# A nanobody against an Immunity 53 family protein from Fibrella

The target, an Immunity 53 family protein or one domain of it: MNELQSTLQWISDWFKVNCDGDWEHENQIMIQTISNPGWLLTVDLSDTTLENIEREETFDNSETDWYFYTISEKKFTGSGDLSKLPSLLYAFQENALLSQE

The starting nanobody binder, numbered sequentially along its chain: QVQLQESGGGLVQAGGSLRLSCAASEHLSNTILNGWFRQAPGKEREFVAAISTITGSTYYADSVKGRFTISRDNAKRTQYLQMSSLKPEDTAVYYCAAISLGGYVSDGTTSHYWGQGTQVTVSS

All structures and effects on binding here were computed, and none was tested by experiment.

## The CDR loops and the target's helices

The first variant carried p.Asn30Gly and p.Ser106Thr, and its predicted affinity rose. The binder's Asn30 in CDR1 and Ser106 in CDR3 had only grazed the target's Ser6 and Asp13, respectively, and neither new residue made a steady contact. Elsewhere, the binder's Val105 settled against target Ser6, while its Ile99 and His112 stopped packing against target Glu101. These contacts did not clearly explain the gain. Both replacements were carried forward in the running best.

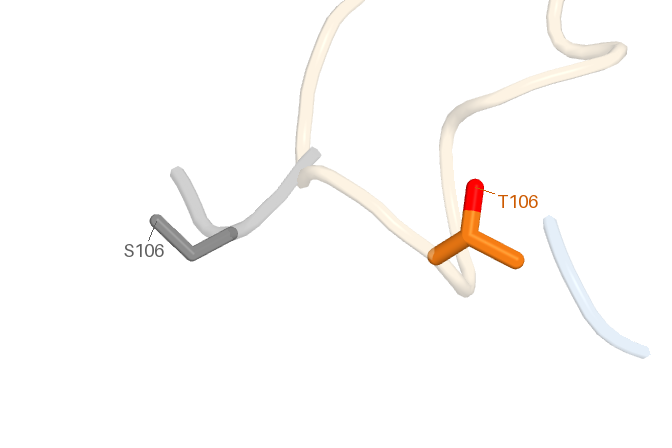
p.Ser106Thr, with the old binder laid onto the new pose and no target residue near enough to draw; close-ups show old side chains in gray, new ones in orange and target residues in blue. Throughout, dashed lines are the polar contacts of just the one model drawn; the description keeps to bonds found in a majority of the models.

With p.Gly30Ser, p.Thr58Ser and p.Tyr59Ile, the predicted interface was far worse than that of the running best. No reliable binding pose emerged. In CDR2, the binder's Thr58 had made a backbone hydrogen bond to target Arg55. Its neighbor Tyr59 had lain against the target's Arg55, Glu94 and Leu98 and hydrogen-bonded to Glu94. Isoleucine has neither a flat ring nor a hydroxyl, making it a plausible cause, though it was not tried alone.

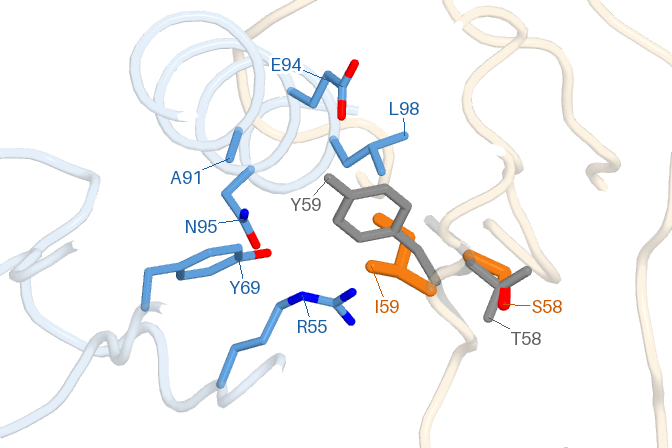
p.Tyr59Ile and p.Thr58Ser laid onto the earlier pose, with the target's Arg55, Tyr69, Ala91, Glu94, Asn95 and Leu98.

Once p.Asp107Phe was introduced, the nanobody became a much weaker predicted binder. Its Asp107 had had no steady partner, whereas phenylalanine nestled against the target's Trp10, Trp14 and Val17 and made a backbone hydrogen bond to Asp13. That greasy patch suited a ring, but the binder's Tyr104 lost its hold on target Trp10 and Asp13. In this design, the exchange may have cost more than it returned.

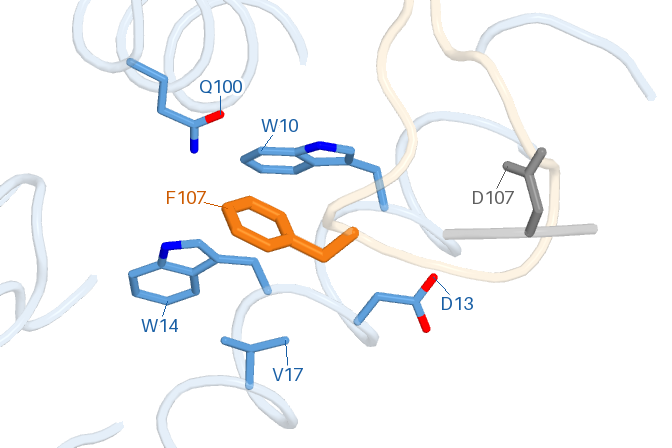
p.Asp107Phe, with the old binder laid onto the new pose, beside the target's Trp10, Asp13, Trp14, Val17 and Gln100.

Against the running best, the combination of p.Leu33Val, p.Ser52Gln and p.His112Tyr was predicted to be far weaker. The binder's Leu33 had rested on the target's Glu94 and Leu98, while its Ser52 and His112 had hydrogen-bonded to target Glu94 and Glu101, respectively. The variant could not be placed with confidence. Valine may have been too short, or glutamine and tyrosine too large, but their effects could not be separated.

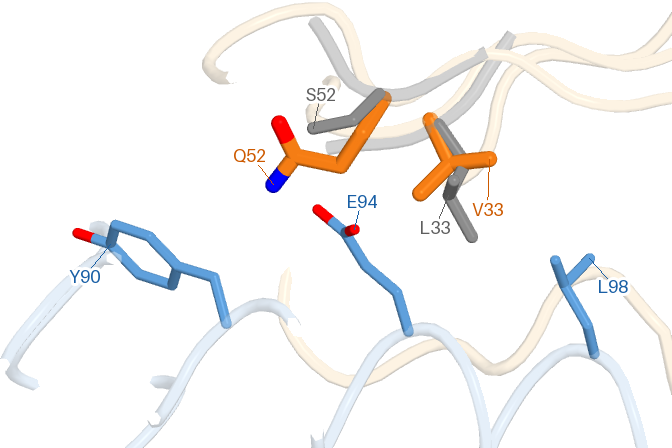
p.Leu33Val and p.Ser52Gln laid onto the earlier pose, with the target's Tyr90, Glu94 and Leu98.

Summed up briefly, the prediction for p.Tyr104Ser was much worse. The binder's Tyr104 had covered the target's Gln9, Trp10 and Asp13 and hydrogen-bonded to Asp13, and with serine there was no dependable pose. Serine keeps a hydroxyl but lacks the ring's surface and reach, on which this design apparently relied.

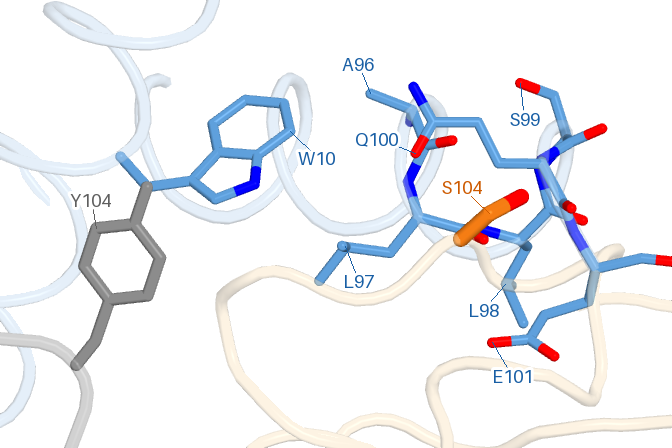
p.Tyr104Ser laid onto the earlier pose, with the target's Trp10 and the stretch from Ala96 to Glu101.

## CDR2 and the surface around the target's Tyr90

For the variant with p.Ile54Arg, p.Gly103Val and p.Asp107Phe, predicted binding improved. The binder's Ile54 had simply leaned on target Tyr90. Arginine kept that contact, reached the target's Glu3, formed a salt bridge with Glu94 and hydrogen-bonded to Thr7 and Gln93. A long, positively charged side chain suits such an aromatic ring flanked by acids. The binder's Thr55 also came to rest on target Ser87.

In CDR3, Val103 only brushed target Met1. Phe107 lay against the target's Trp10, Asp13, Trp14, Val17 and Gln100, and the binder's Val105 met Trp10, while its Tyr104 again lost its contacts there. Since Phe107 alone had fared badly, the accompanying replacements seemed to matter, though neither was isolated. All three entered the running best.

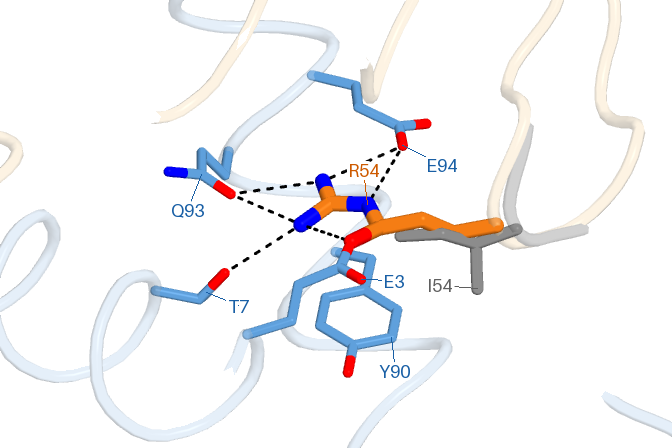
p.Ile54Arg with the target's Glu3, Thr7, Tyr90, Gln93 and Glu94.

When the binder was modified through p.Thr55Pro, its predicted affinity held about steady. Proline gave up threonine's packing against the target's Ser87 and Tyr90. The binder's Arg54 also lost packing on target Glu94, as did its Val105 and Phe107 on target Trp10. New contacts may have compensated: the binder's Leu33 and Ile99 reached target Leu97, and its Gly102 backbone hydrogen-bonded to target Ser6. The replacement was not kept.

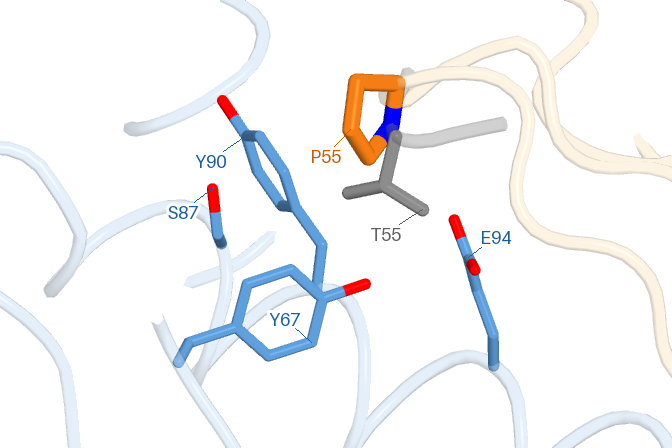
p.Thr55Pro with the target's Tyr67, Ser87, Tyr90 and Glu94.

With p.Arg54Gln and p.Ser57Asp, the modeled interface fell far below that of the running best. The pose shifted, and the binder's Gln54 retained only the packing against target Tyr90, being neutral and unable to form a salt bridge. The binder's Ser57 had hydrogen-bonded to the target's Glu57 and Tyr67, but aspartate kept only Tyr67. Removing a positive charge and adding a negative one probably suited this acidic surface poorly.

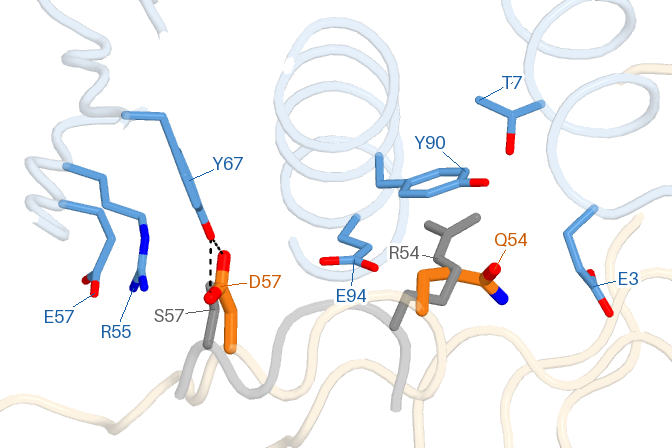
p.Arg54Gln and p.Ser57Asp with the target's Glu3, Thr7, Arg55, Glu57, Tyr67, Tyr90 and Glu94.

Once p.Arg54Leu, p.Ser57Thr and p.Gly108Ile were introduced, predicted binding became far weaker. No convincing pose was found. Leucine could not supply the polar bonds of the binder's Arg54, threonine added a methyl group where Ser57 had bonded, and isoleucine added bulk where Gly108 had skimmed target Trp10. Earlier designs had docked with isoleucine at binder position 54, so the lost charge may not have been the whole explanation.

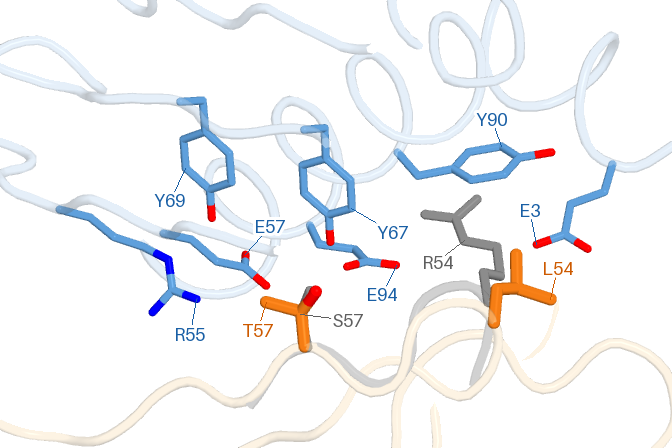
p.Arg54Leu and p.Ser57Thr laid onto the earlier pose, with the target's Glu3, Arg55, Glu57, Tyr67, Tyr69, Tyr90 and Glu94.

Compared with the running best, p.Ile32Ser with p.Thr55Gln came out weaker in prediction. The binder's Ile32 had lightly touched the target's Glu3, Gln93, Glu94 and Leu97, and the smaller serine grazed only the last two. Its Gln55 stayed against the target's Ser87 and Tyr90 and added hydrogen bonding to Ser87, while its Leu101 gained target Leu97. The contacts left the decline unexplained, although a new hydrogen bond can yield little when it replaces one made with water.

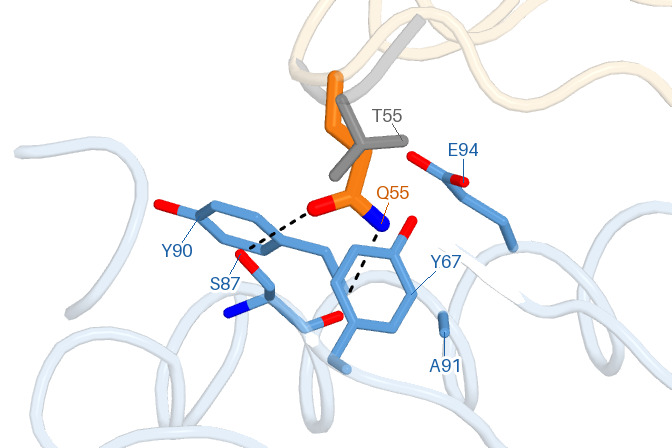
p.Thr55Gln with the target's Tyr67, Ser87, Tyr90, Ala91 and Glu94.

In a word, the forecast for p.Tyr59His, p.Thr106Tyr and p.Phe107Trp was worse. The binder's His59 still lay against the target's Arg55 and Leu98 but lost both packing and hydrogen bonding with Glu94. Its Tyr106 found no steady partner. Its Trp107, perhaps too bulky, left the patch around target Trp14 for Met1 and Gln9. The binder's Val105 lost target Trp10 as well, while its Leu101 picked up target Glu3. The losses at either ring could have been responsible.

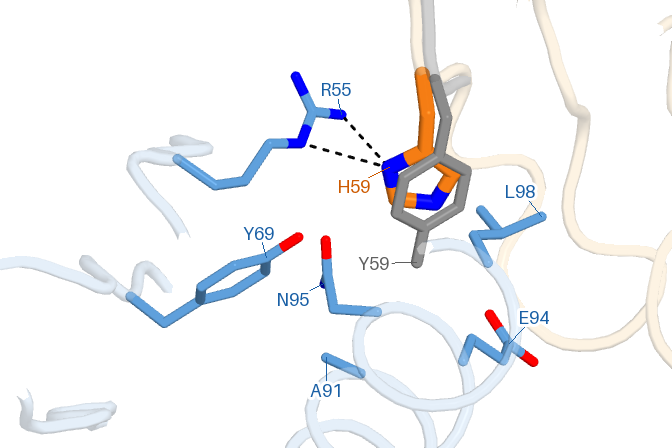
p.Tyr59His with the target's Arg55, Tyr69, Ala91, Glu94, Asn95 and Leu98.

For the p.Arg54Lys and p.Thr106Ser variant, predicted binding persisted roughly unchanged. The binder's Lys54 packed against the target's Glu3 and Tyr90 and formed a salt bridge with Glu3 instead of Glu94, dropping the hydrogen bonds to Thr7 and Gln93. Its Ser106 had no steady contact, its Ile32 gained target Leu97, and its Val105 lost target Trp10. This suggested that length and positive charge mattered more at position 54 than arginine's exact bonds. The running best stayed in place.

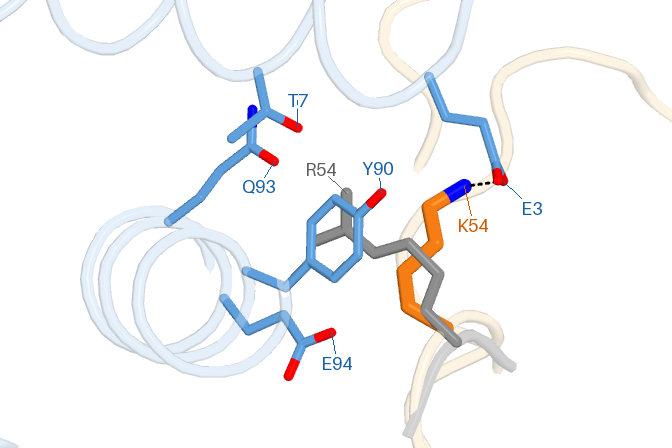
p.Arg54Lys with the target's Glu3, Thr7, Tyr90, Gln93 and Glu94.

## The target's Glu94, Leu98 and neighboring strands

With the binder modified through p.Ile32Tyr, p.Leu33Arg and p.Tyr104Gln, its predicted affinity fell steeply. The variant had no trustworthy pose. By now the binder's Tyr104 only grazed target Met1, and its Ile32 was also lightly engaged, whereas its Leu33 sat against the target's Glu94 and Leu98. Forcing a charge against that leucine was a plausible problem, as was crowding by the new tyrosine.

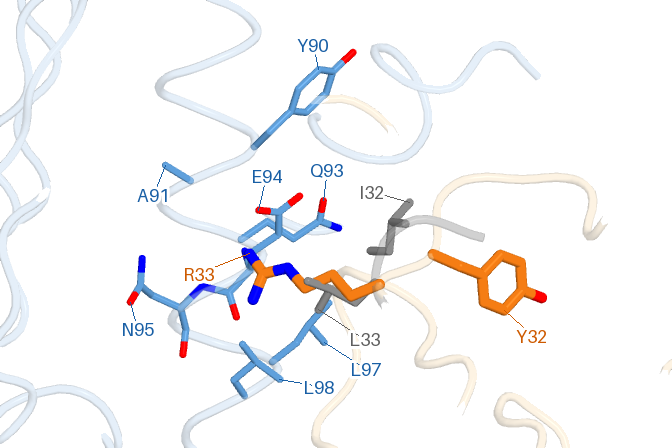
p.Leu33Arg and p.Ile32Tyr laid onto the earlier pose, with the target's Tyr90, Ala91, Gln93, Glu94, Asn95, Leu97 and Leu98.

The interface with p.Leu33Asn, p.Ser57Tyr and p.His112Arg was predicted to be much poorer than that of the running best. Again no pose could be assigned confidently. Asparagine put a polar group where the binder's Leu33 had met target Leu98. Tyrosine was far larger than the serine that had bonded to the target's Glu57 and Tyr67. Arginine might have paired with target Glu101 in place of the binder's His112, but any benefit was hidden in this combination.

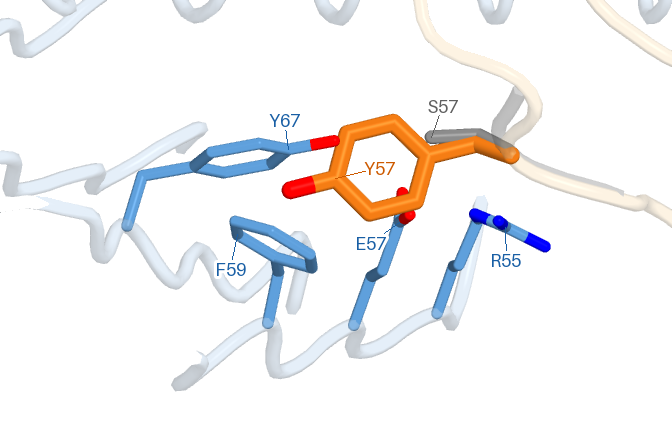
p.Ser57Tyr laid onto the earlier pose, with the target's Arg55, Glu57, Phe59 and Tyr67.

Once p.Ser52Ile and p.Thr106Lys were introduced, the nanobody was expected to bind far more weakly. Its placement became uncertain. Isoleucine could not reproduce the hydrogen bond from the binder's Ser52 to target Glu94, and the bulk it added recalled the earlier glutamine there. The binder's Thr106 had only skimmed the target's Trp10 and Asp13, so position 52 seemed the likelier cause, though lysine could not be ruled out.

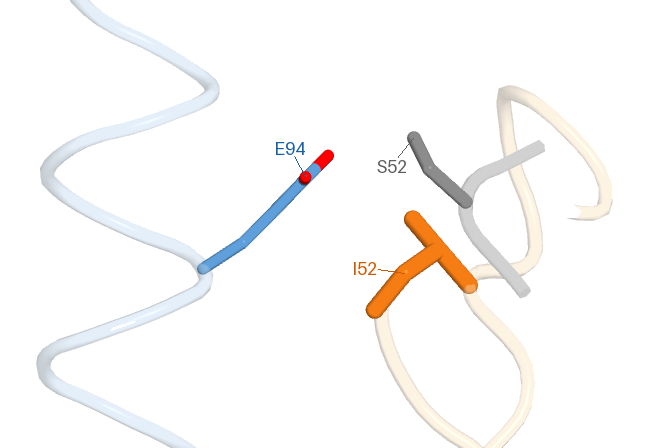
p.Ser52Ile with the target's Glu94.

## The edges of CDR3 and CDR2

Set against the running best, p.Val103Ile was predicted to be about equivalent. The binder's Val103 had only brushed target Met1, and isoleucine made no steady contact, so the extra carbon apparently had nothing to rest on. Valine was retained.

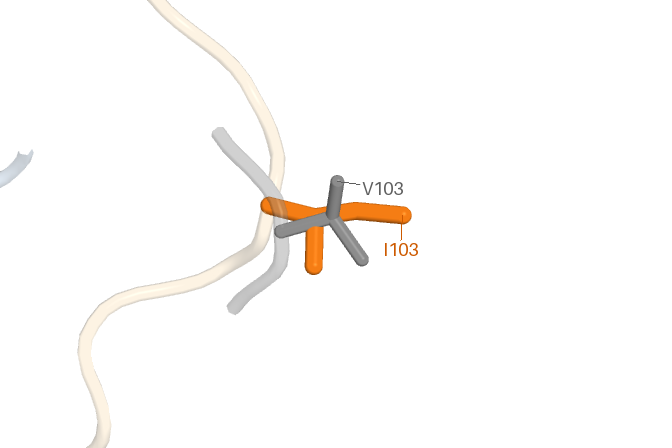
p.Val103Ile, with no target residue near enough to draw.

The one-word prediction for p.Thr55Ile was better. Isoleucine kept threonine's packing against the target's Ser87 and Tyr90 and extended it to Ala91, while the binder's Leu101 gained target Leu97. Exchanging a hydroxyl for more hydrocarbon, with the same branched shape, probably buried more nonpolar surface against this helix. The variant became the running best.

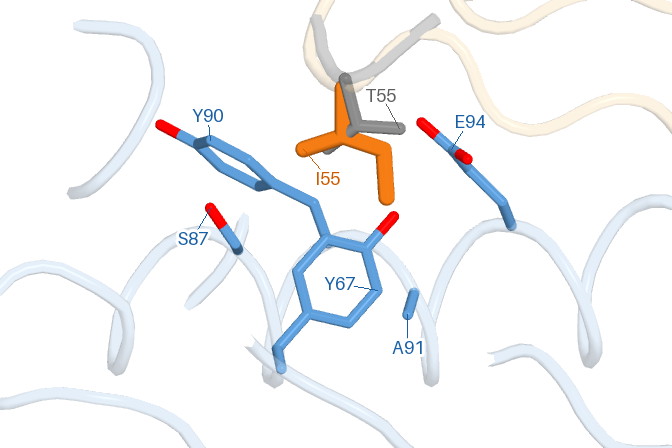
p.Thr55Ile with the target's Tyr67, Ser87, Tyr90, Ala91 and Glu94.

## The whole interface

The best design overall carried p.Asn30Gly, p.Ile54Arg, p.Thr55Ile, p.Gly103Val, p.Ser106Thr and p.Asp107Phe. It had a confidently modeled interface and was predicted to bind far better than the starting design.

Its sequence was: QVQLQESGGGLVQAGGSLRLSCAASEHLSGTILNGWFRQAPGKEREFVAAISTRIGSTYYADSVKGRFTISRDNAKRTQYLQMSSLKPEDTAVYYCAAISLGVYVTFGTTSHYWGQGTQVTVSS

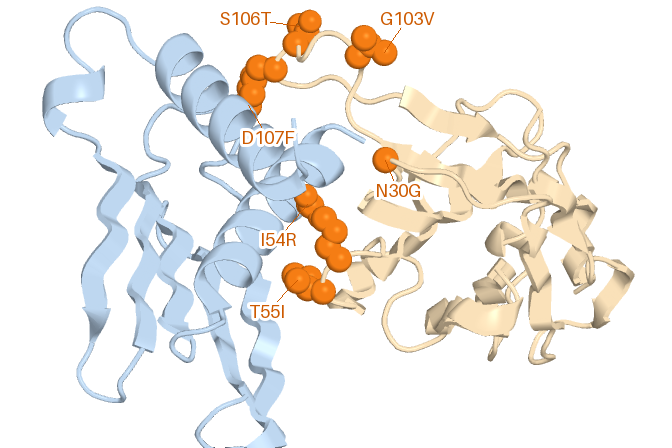
The final complex, with the target in pale blue, the binder in pale orange and side chains that differ from the start as orange spheres.

The predictions favored a binder centered on the target's helix from Ser87 to Leu98. At binder position 54 they favored a long, positive side chain, arginine or lysine, lying against target Tyr90 and reaching the nearby glutamates. At position 55, isoleucine against the target's Ser87, Tyr90 and Ala91 was the only replacement that improved the prediction on its own.

They also favored keeping the binder's Leu33 and Tyr59 against target Leu98, with the hydroxyls of its Ser52 and Tyr59 bonded to target Glu94. The binder's small, polar Ser57 bonded to the target's Glu57 and Tyr67, and its His112 to target Glu101. Every variant altering these positions fared worse, although each carried other replacements too. In CDR3, a ring near target Trp10 appeared useful: first Tyr104, then Phe107, which also covered target Trp14 and Val17 but was favored only in the company of Arg54 and Val103.

The choices the predictions suggested avoiding were shorter or polar side chains at binder position 33, bulk at 52, bulk or negative charge at 57, and loss of the positive charge at 54 or of whichever ring occupied the target's tryptophan patch.